# Mutating an antibody Fv against a NUDIX domain protein

The antibody covers a largely acidic surface on a NUDIX domain-containing protein from a Caldilineaceae bacterium. A helix presents a tryptophan among arginines and carboxylates, and a neighboring loop offers further acidic side chains and exposed backbone.

Target sequence: MNEPEMTTWDGKTVSRTEPHGASIIVYRQNDKVIELLILHRAHADEPNGDWAWTPPSGARYPGEEPADCARRELWEETGLRLDIRYIPRAVQSWYLYAAQAAPHDEIVLDGEHDQYAWAPVAEAVRRCRPAPVSDGIQTVVDALGL

Starting antibody: VH: DVQLQESGPSLVKPSQTLSLTCSVTGDSHKVRVLSWIRKFPGNRLEYMGYVAYSGTTNYNPSLKSRISITRDTSKNQYYLDLNSVTTEDTATYYCANGRLAYWGQGTLVTVSA VL: DIVLTQSPATLSVTPGNSVSLSCRASQSVDIFLHWYQQKSHESPRLLIKYRSIRESGIPSRFSGSGSGTDFTLSINSVETEDFGMYFCQQSYSNNWTFGGGTKLEIK

Predicted starting complex, target first:
């Protein structure tokens, strides 16, 4: 979910209090390689530009607990229901969570995404732009020693 | 806007296959998962299953031996086949998206000799 | 399967009064509990999603609350257009289930 969207033109109300949303860094161990789940937005301005590839993420509804937001967005965007772990950081406007998937977990995309990839950590950091997105990924990777 | 519309026969004989079509119009790209739900006489709702755009299916275990949900993405149509029906399969059949936020109008199917 | 038990089966109310409808799950469904309204000759209408989030376009007199296994749909100041059936539904397990419904009728 793009960071600056607080209210959509179609009437979706989003929280004005922090955090405004959450990202869920989903990882799996495929043999000896850690892979991260990244999603491609169906209507990205540039196919591989800023905000085109992100981890599962989305805005918080007013009054929604941040962890509930993370679980809801994860399920809505990927079909996954996983245990999530909060990853604290200084930035309070957007919360980060981590979740471990099994190698066989199947991804069922929502209508706002048209592709997904399981990418090695370095590739995920490189493909997910701008810096706030890739910094979030790196924060979780560092916290978990991935 | 997404619109869903069920179509198919209103009367099916026992032991035959019930076959229904769900047509998706409007913003059809927003439907990545298509679900089938039925409502029995007496107001009981039953989730039957879904098919995702990828072709992945998920079926209610009680129907798994008799149900098939498929799609034709070029036509924006989704299909329900329920084999070996009995009078207990008489219900109003609905298609809906994966979050069950958009529903068709429903079609009543009666299973009778 | 996760069983959702709704009570009461029928609730008679005079318009203007407030009501609460109960849905109890046989095991925790976390936040994955949703509420639908179905009026005669209409399709189900999503009212509340994820326990407490009102679907767009739903009047503010509808609200949801609860935790884990015990959920409530509240209708503040019932209006005549609110009469009909109300169903809860869980999406926590891969086999989604509905409650048996509560009929809201005019007293």
């Amino acid at each position: 979910m793009n960071e600056p969207e607080m209210t959509t033109w179609d009437g979706k109300t989003v929280s004005r209090t922090e955090p405004h949303g959450a990202s869920i860094i989903v990882y799996r161990q495929n043999d000896k390689v850690i892979e991260l789940l990244i999603l491609h937005r169906a209507h990205a301005d540039e196919p591989n530009g800023d905000w085109a590839w992100t981890p599962p993420s989305g805005a918080r509804y007013p009054g929604e607990e941040p962890a509930d937001c993370a679980r809801r967005e994860l399920w809505e965007e990927t079909g996954l229901r996983l245990d999530i772990r909060y990853i604290p950081r200084a930035v309070q406007s957007w919360y980060l969570y981590a979740a471990q998937a099994a190698p066989h977990d199947e991804i069922v995309l929502d209508g706002e995404h048209d592709q997904y990839a399981w990418a090695p950590v370095a590739e995920a950091v490189r493909r997910c732009r701008p810096a706030p997105v890739s910094d979030g990924i790196q924060t979780v990777v560092d916290a978990l020693g991935l | 806007d997404v619109q869903l519309q069920e179509s198919g026969p209103s009367l099916v004989k026992p032991s035959q296959t019930l076959s229904l079509t769900c047509s998706v119009t409007g913003d059809s790209h927003k439907v990545r998962v298509l679900s089938w739900i039925r409502k029995f006489p007496g107001n009981r709702l039953e989730y039957m299953g879904y098919v995702a755009y990828s072709g992945t299916t998920n079926y209610n275990p009680s129907l798994k031996s008799r149900i098939s949900i498929t799609r034709d993405t070029s036509k924006n149509q989704y299909y329900l086949d329920l084999n070996s029906v009995t009078t207990e399969d008489t219900a109003t059949y609905y298609c809906a998206n994966g979050r069950l936020a958009y529903w068709g109008q429903g079609t009543l199917v009666t299973v009778s000799a | 399967d996760i069983v959702l038990t709704q009570s009461p089966a029928t609730l008679s109310v005079t318009p203007g009064n407030s009501v609460s409808l109960s849905c109890r799950a046989s095991q925790s469904v976390d936040i994955f509990l949703h509420w639908y309204q179905q009026k005669s000759h209409e399709s189900p209408r999503l009212l509340i999603k994820y326990r407490s989030i009102r679907e767009s376009g739903i009047p503010s007199r509808f609200s949801g609350s609860g935790s884990g296994t015990d959920f409530t749909l509240s209708i503040n100041s019932v209006e005549t257009e609110d009469f009909g059936m109300y169903f809860c539904q869980q999406s926590y397990s891969n086999n989604w289930t509905f409650g048996g419904g509560t009929k809201l009728e005019i007293k």

All structures and effects on binding are computed rather than measured. Residues are numbered sequentially along each chain, not by an antibody convention. Each design is compared with the parent sequence, meaning the best so far.

## Design 1: light-chain Phe32Tyr

Light-chain Phe32, in CDR-L1, rests against target Trp75 and Arg81. Tyrosine here is predicted to diminish binding sharply, so the parent sequence stays. No reliable bound arrangement emerges, but the site may lack room or a partner for the added hydroxyl.

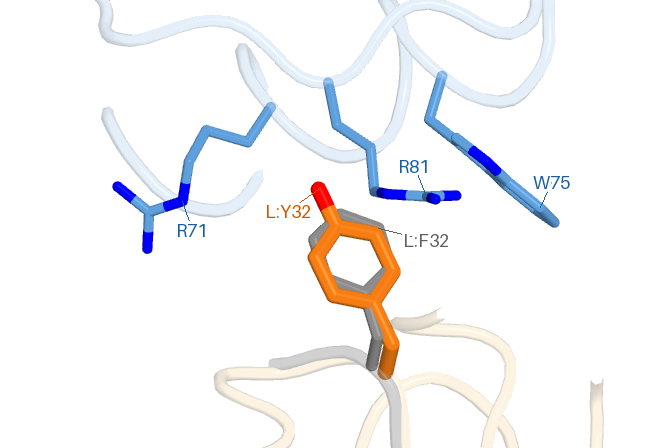
Light-chain Phe32Tyr, with the old side chain gray, the new one orange, and target Arg71, Trp75 and Arg81 blue. Dashes in these pictures mark polar contacts in a single prediction; the text follows the consensus of the predictions, so the two can differ.

## Design 2: light-chain Ile31Leu and Arg51Asp

Light-chain Ile31 (CDR-L1) touches target Asp68 and Arg72, while light-chain Arg51 (CDR-L2) forms a salt bridge with that aspartate. Predicted affinity decreases greatly, and both mutations are discarded. The complex cannot be modelled confidently. Charge repulsion is a plausible cause, though leucine's different branching could also contribute.

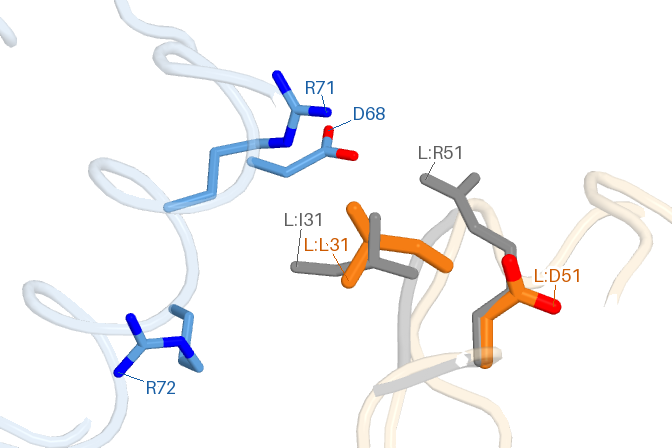
Light-chain Ile31Leu and Arg51Asp, overlaid on the earlier pose, with target Asp68, Arg71 and Arg72.

## Design 3: light-chain Tyr50Glu

In CDR-L2, light-chain Tyr50 lies against target Arg72, Trp75 and Glu76, hydrogen-bonding to the last. The mutant is predicted to bind far more weakly and is dropped. Its placement is uncertain, but glutamate probably sacrifices aromatic packing while bringing like charges together.

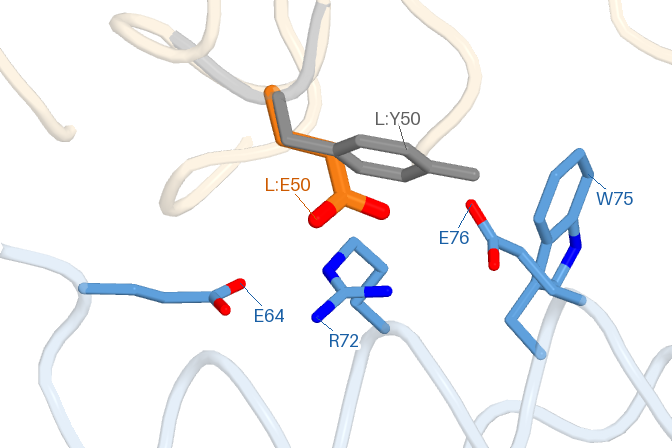
Light-chain Tyr50Glu, overlaid on the earlier pose, with target Arg72, Trp75 and Glu76.

## Design 4: heavy-chain Ser54His and Arg99Phe

Heavy-chain Ser54 (CDR-H2) has no stable contact, whereas heavy-chain Arg99 (CDR-H3) forms salt bridges with target Glu76 and Asp110. The predicted effect is strongly negative, and neither mutation is kept. No dependable pose results. Losing the salt bridges is the likelier cause, although the two changes are not separated.

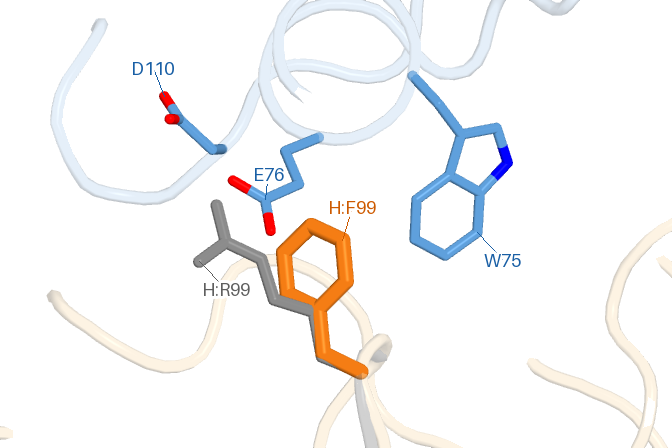
Heavy-chain Arg99Phe, overlaid on the earlier pose, with target Trp75, Glu76 and Asp110.

## Design 5: heavy-chain His29Met

Heavy-chain His29, in CDR-H1, only grazes target His43 and Gly111. Methionine is predicted to boost binding and enters the parent sequence. It settles against target His43, perhaps because a flexible side chain fits there more easily than a ring.

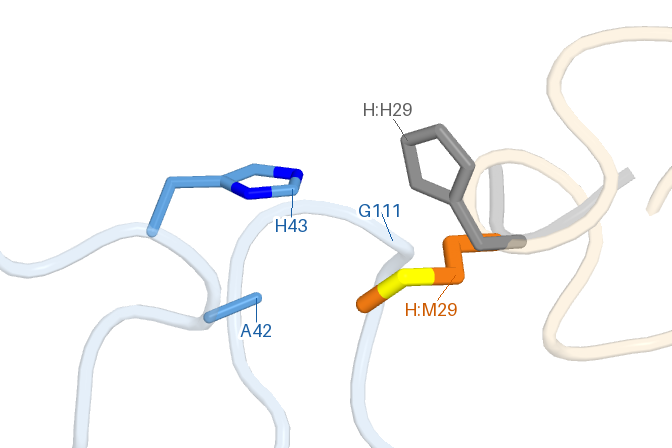
Heavy-chain His29Met with target Ala42, His43 and Gly111.

## Design 6: heavy-chain Gly98Arg

Heavy-chain Gly98, in CDR-H3, makes no lasting contact. Predicted affinity increases with arginine, which is carried forward. It lies against target Trp75 and hydrogen-bonds to the backbone of target Glu76 and Val108, so it likely helps by spanning helix and loop. Heavy-chain Thr56 also gains packing and a hydrogen bond with target Glu106.

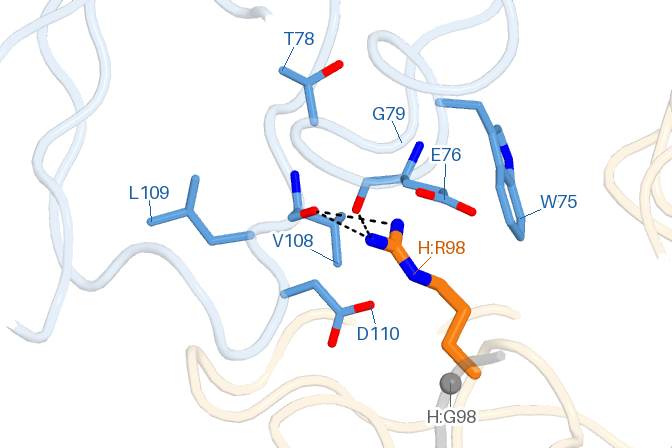
Heavy-chain Gly98Arg with target Trp75, Glu76, Val108 and Asp110.

## Design 7: light-chain Ser52Lys

Light-chain Ser52, in CDR-L2, has no consistent partner on the target. Predicted affinity is essentially unchanged, and the parent sequence stands. Lysine hydrogen-bonds to the backbone of target Gly63, and heavy-chain Arg98 to that of target Trp75. These bonds may do little more than replace bonds to water.

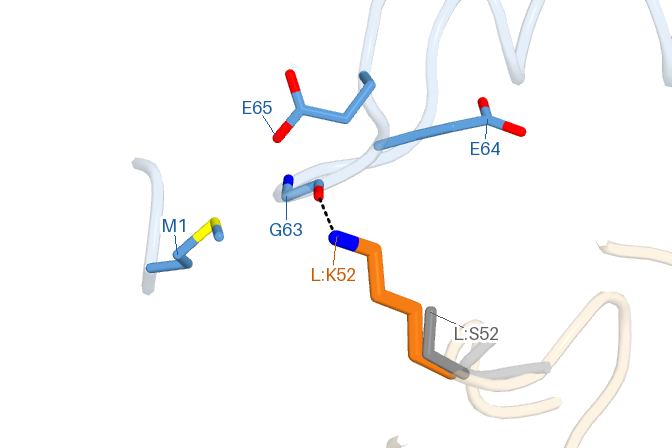
Light-chain Ser52Lys with target Gly63, Glu64 and Glu65.

## Design 8: heavy-chain Tyr53Lys and light-chain Ser52Lys

Neither heavy-chain Tyr53 (CDR-H2) nor light-chain Ser52 steadily touches the target. The double mutant is predicted to bind more tightly and becomes the parent sequence.

Light-chain Lys52 again reaches target Gly63. Heavy-chain Arg32 exchanges packing on target Gly111 for a bond to its backbone and meets target Leu109, while heavy-chain Arg98 gains contact with target Asp110. Since the light-chain mutation alone is neutral, heavy-chain Lys53 appears to matter, alone or in combination. It makes no steady contact, so long-range attraction to the acidic surface is only a possible explanation.

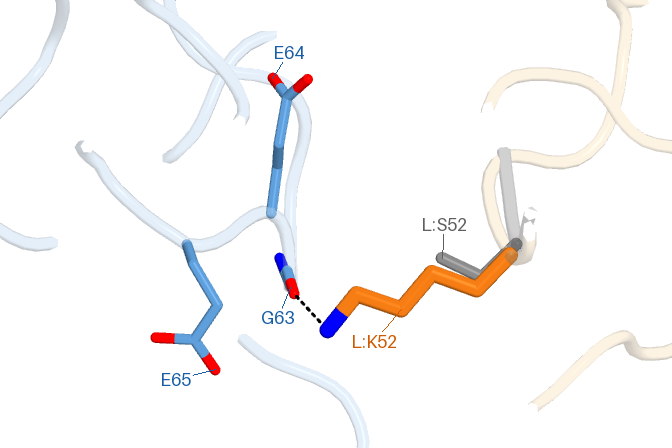
Light-chain Ser52Lys with target Gly63, Glu64 and Glu65.

## Design 9: heavy-chain Val33Arg

Heavy-chain Val33, in CDR-H1, lightly brushes target Val108, Leu109 and Asp110. Arginine is predicted to diminish binding severely and is rejected. It only skims target Val108. Heavy-chain Arg32 loses its bond to target Gly111, and heavy-chain Arg98 its packing on target Asp110, suggesting that the bulk disturbs neighboring side chains.

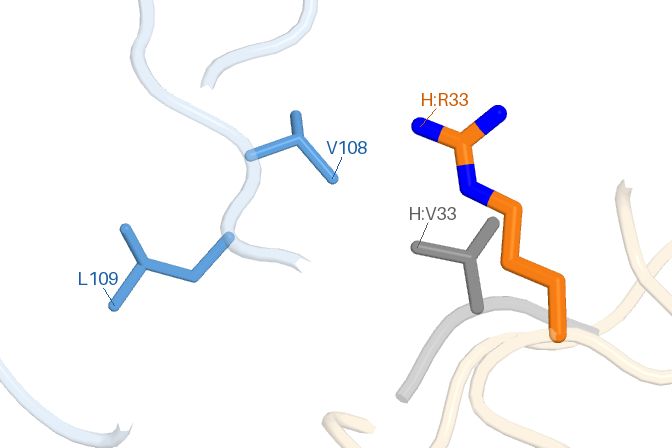
Heavy-chain Val33Arg with target Val108 and Leu109.

## Design 10: heavy-chain Thr56Ala

Heavy-chain Thr56, in CDR-H2, touches and hydrogen-bonds to target Glu106. The predicted effect is neutral, and threonine stays. Alanine scarcely reaches target Glu106 and Val108, which suggests that the lost bond contributes little.

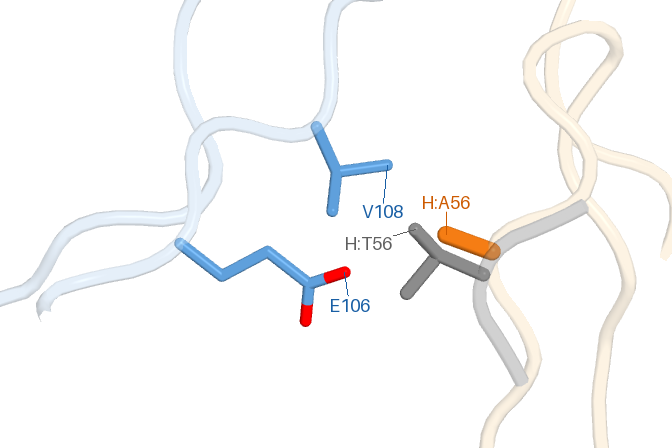
Heavy-chain Thr56Ala with target Glu106 and Val108.

## Design 11: heavy-chain Arg32Asn and Thr56Arg

Heavy-chain Arg32 (CDR-H1) lies along target Leu109, Asp110, His113 and Asp114, bonding to the backbone of Gly111 and His113. Heavy-chain Thr56 contacts target Glu106. Predicted affinity decreases, and the pair is dropped.

Asparagine touches target Asp110 and bonds to the Leu109 backbone, while the new arginine forms a salt bridge with target Glu106. Reduced coverage of the loop may outweigh that bridge, though neither mutation is tested alone.

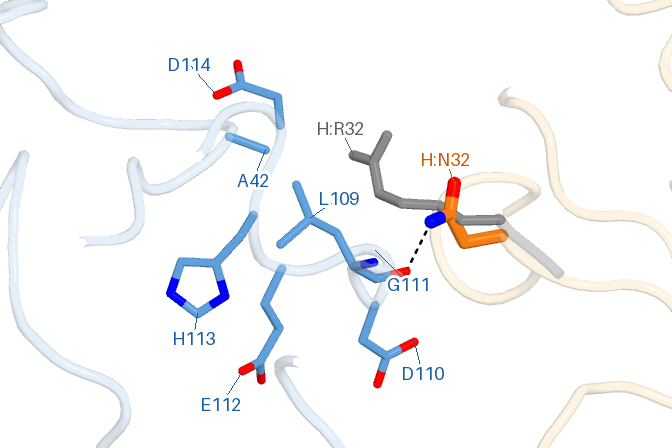
Heavy-chain Arg32Asn with target Leu109, Asp110, Gly111, His113 and Asp114.

## Design 12: heavy-chain Met29Arg

In the current parent sequence, heavy-chain Met29 has only marginal contact with target His43 and Gly111. The mutant is predicted to bind about equally well, so methionine remains. Arginine leans on target His43, hinting that either long, flexible side chain can serve.

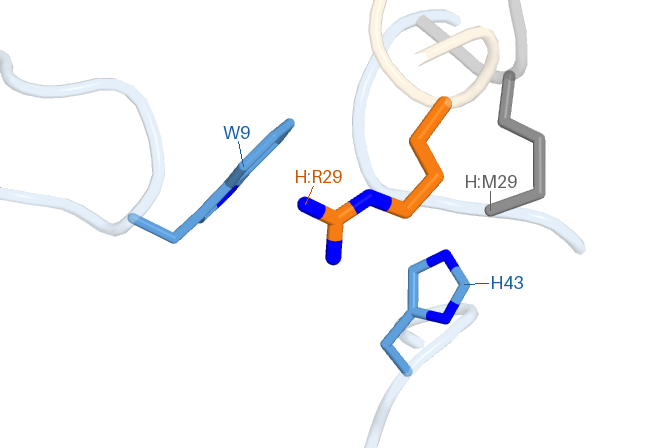
Heavy-chain Met29Arg with target Trp9 and His43.

## Design 13: heavy-chain Lys30Tyr

Heavy-chain Lys30, in CDR-H1, hardly reaches target Asp110 and Gly111. Predicted affinity holds level, and lysine is retained. Tyrosine contacts target His43, Gly111 and Glu112 and adds a backbone-to-backbone hydrogen bond with Gly111. However, heavy-chain Arg99 loses its salt bridge to target Asp110, possibly cancelling the gain.

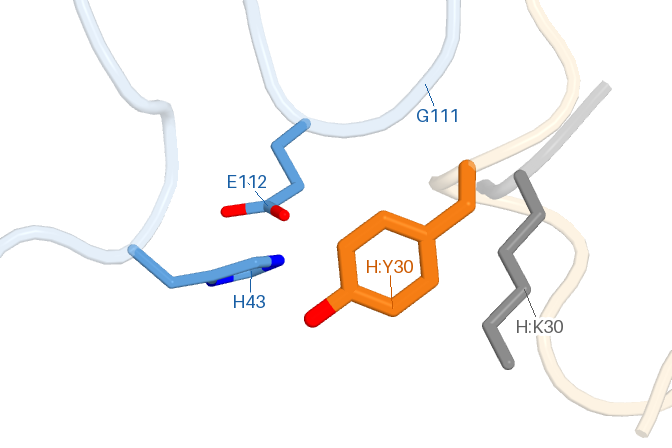
Heavy-chain Lys30Tyr with target His43, Gly111 and Glu112.

## Design 14: heavy-chain Arg98Gly and Arg99His

Both CDR-H3 arginines form salt bridges with target Asp110. Heavy-chain Arg98 also engages target Trp75 and the Val108 backbone, and heavy-chain Arg99 pairs with target Glu76. The predicted effect is strongly negative, so both arginines stay.

Glycine makes no stable contact, histidine merely touches target Glu76, and heavy-chain Arg32 loses part of its hold on the loop. Removing positive charge from this acidic patch probably explains much of the loss.

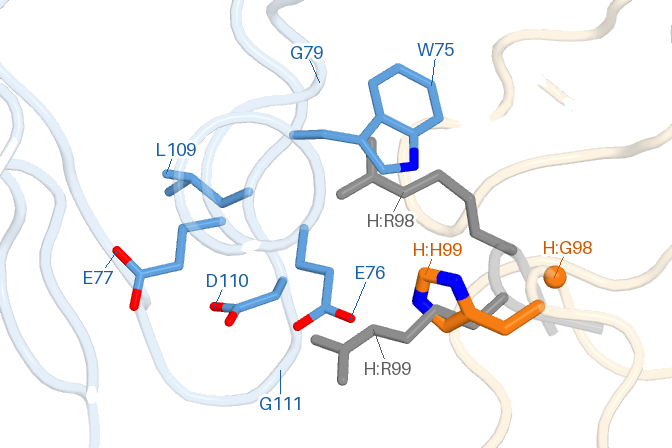
Heavy-chain Arg98Gly and Arg99His with target Trp75, Glu76 and Asp110.

## Design 15: heavy-chain Val33Gly

Heavy-chain Val33 sits at the fringe of target Val108, Leu109 and Asp110. With glycine, the antibody is predicted to bind much more weakly, and valine is kept. Glycine has no steady contact, and heavy-chain Arg32 again loses its bond to target Gly111. Since both larger and smaller replacements fare badly, valine probably helps position its neighbors.

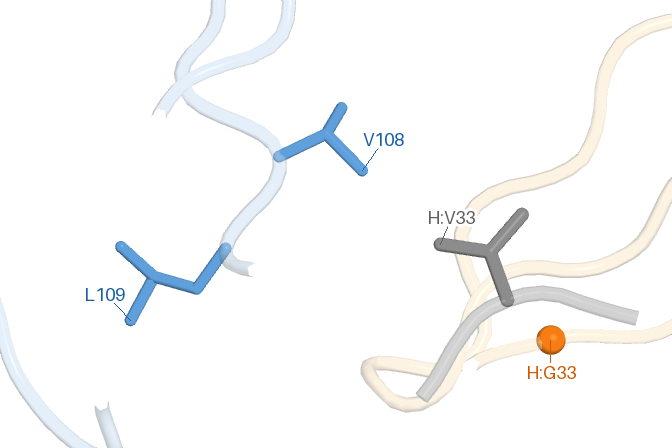
Heavy-chain Val33Gly with target Val108 and Leu109.

## Design 16: heavy-chain Thr56Ile and light-chain Asp30Leu

Heavy-chain Thr56 bonds to target Glu106, and light-chain Asp30 (CDR-L1) forms a salt bridge with target Arg71. Predicted affinity is about the same, and neither mutation is adopted. Isoleucine rests against target Glu106 and Val108, while leucine only grazes target Arg71. Both polar contacts may be dispensable, or the changes may offset each other.

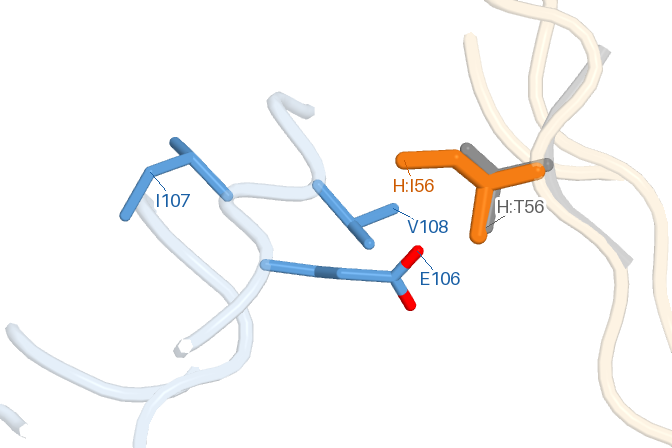
Heavy-chain Thr56Ile with target Glu106, Ile107 and Val108.

## The resulting antibody

Design 8 is the best overall and is predicted to bind far more tightly than the start. It carries heavy-chain His29Met, Tyr53Lys and Gly98Arg, plus light-chain Ser52Lys.

Final sequence: VH: DVQLQESGPSLVKPSQTLSLTCSVTGDSMKVRVLSWIRKFPGNRLEYMGYVAKSGTTNYNPSLKSRISITRDTSKNQYYLDLNSVTTEDTATYYCANRRLAYWGQGTLVTVSA VL: DIVLTQSPATLSVTPGNSVSLSCRASQSVDIFLHWYQQKSHESPRLLIKYRKIRESGIPSRFSGSGSGTDFTLSINSVETEDFGMYFCQQSYSNNWTFGGGTKLEIK

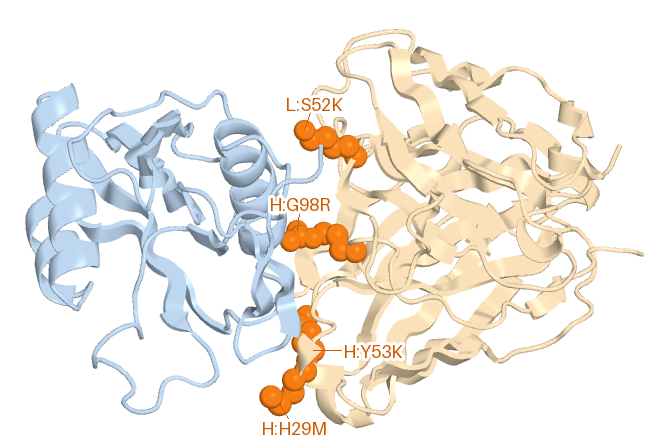
The final complex, with the target pale blue, the antibody pale orange, and side chains that differ from the start as orange spheres.

## What this target wants from a binder

The predictions favor arginines at heavy-chain positions 32, 98 and 99, where they reach target Glu76, Asp110 and the loop backbone. On the helix, they favor aromatic light-chain Phe32 and Tyr50 around target Trp75, with light-chain Ile31 and Arg51 retained beside target Asp68. Heavy-chain position 29 suits methionine or arginine, and position 56 is tolerant. Lysines at heavy-chain 53 and light-chain 52 are favored together.

The predictions disfavor placing acidic side chains near the target's carboxylates, adding a hydroxyl to light-chain Phe32, or making heavy-chain Val33 much larger or smaller. Positive charge appears to help only where it fits, and extra contacts alone do not ensure higher predicted affinity.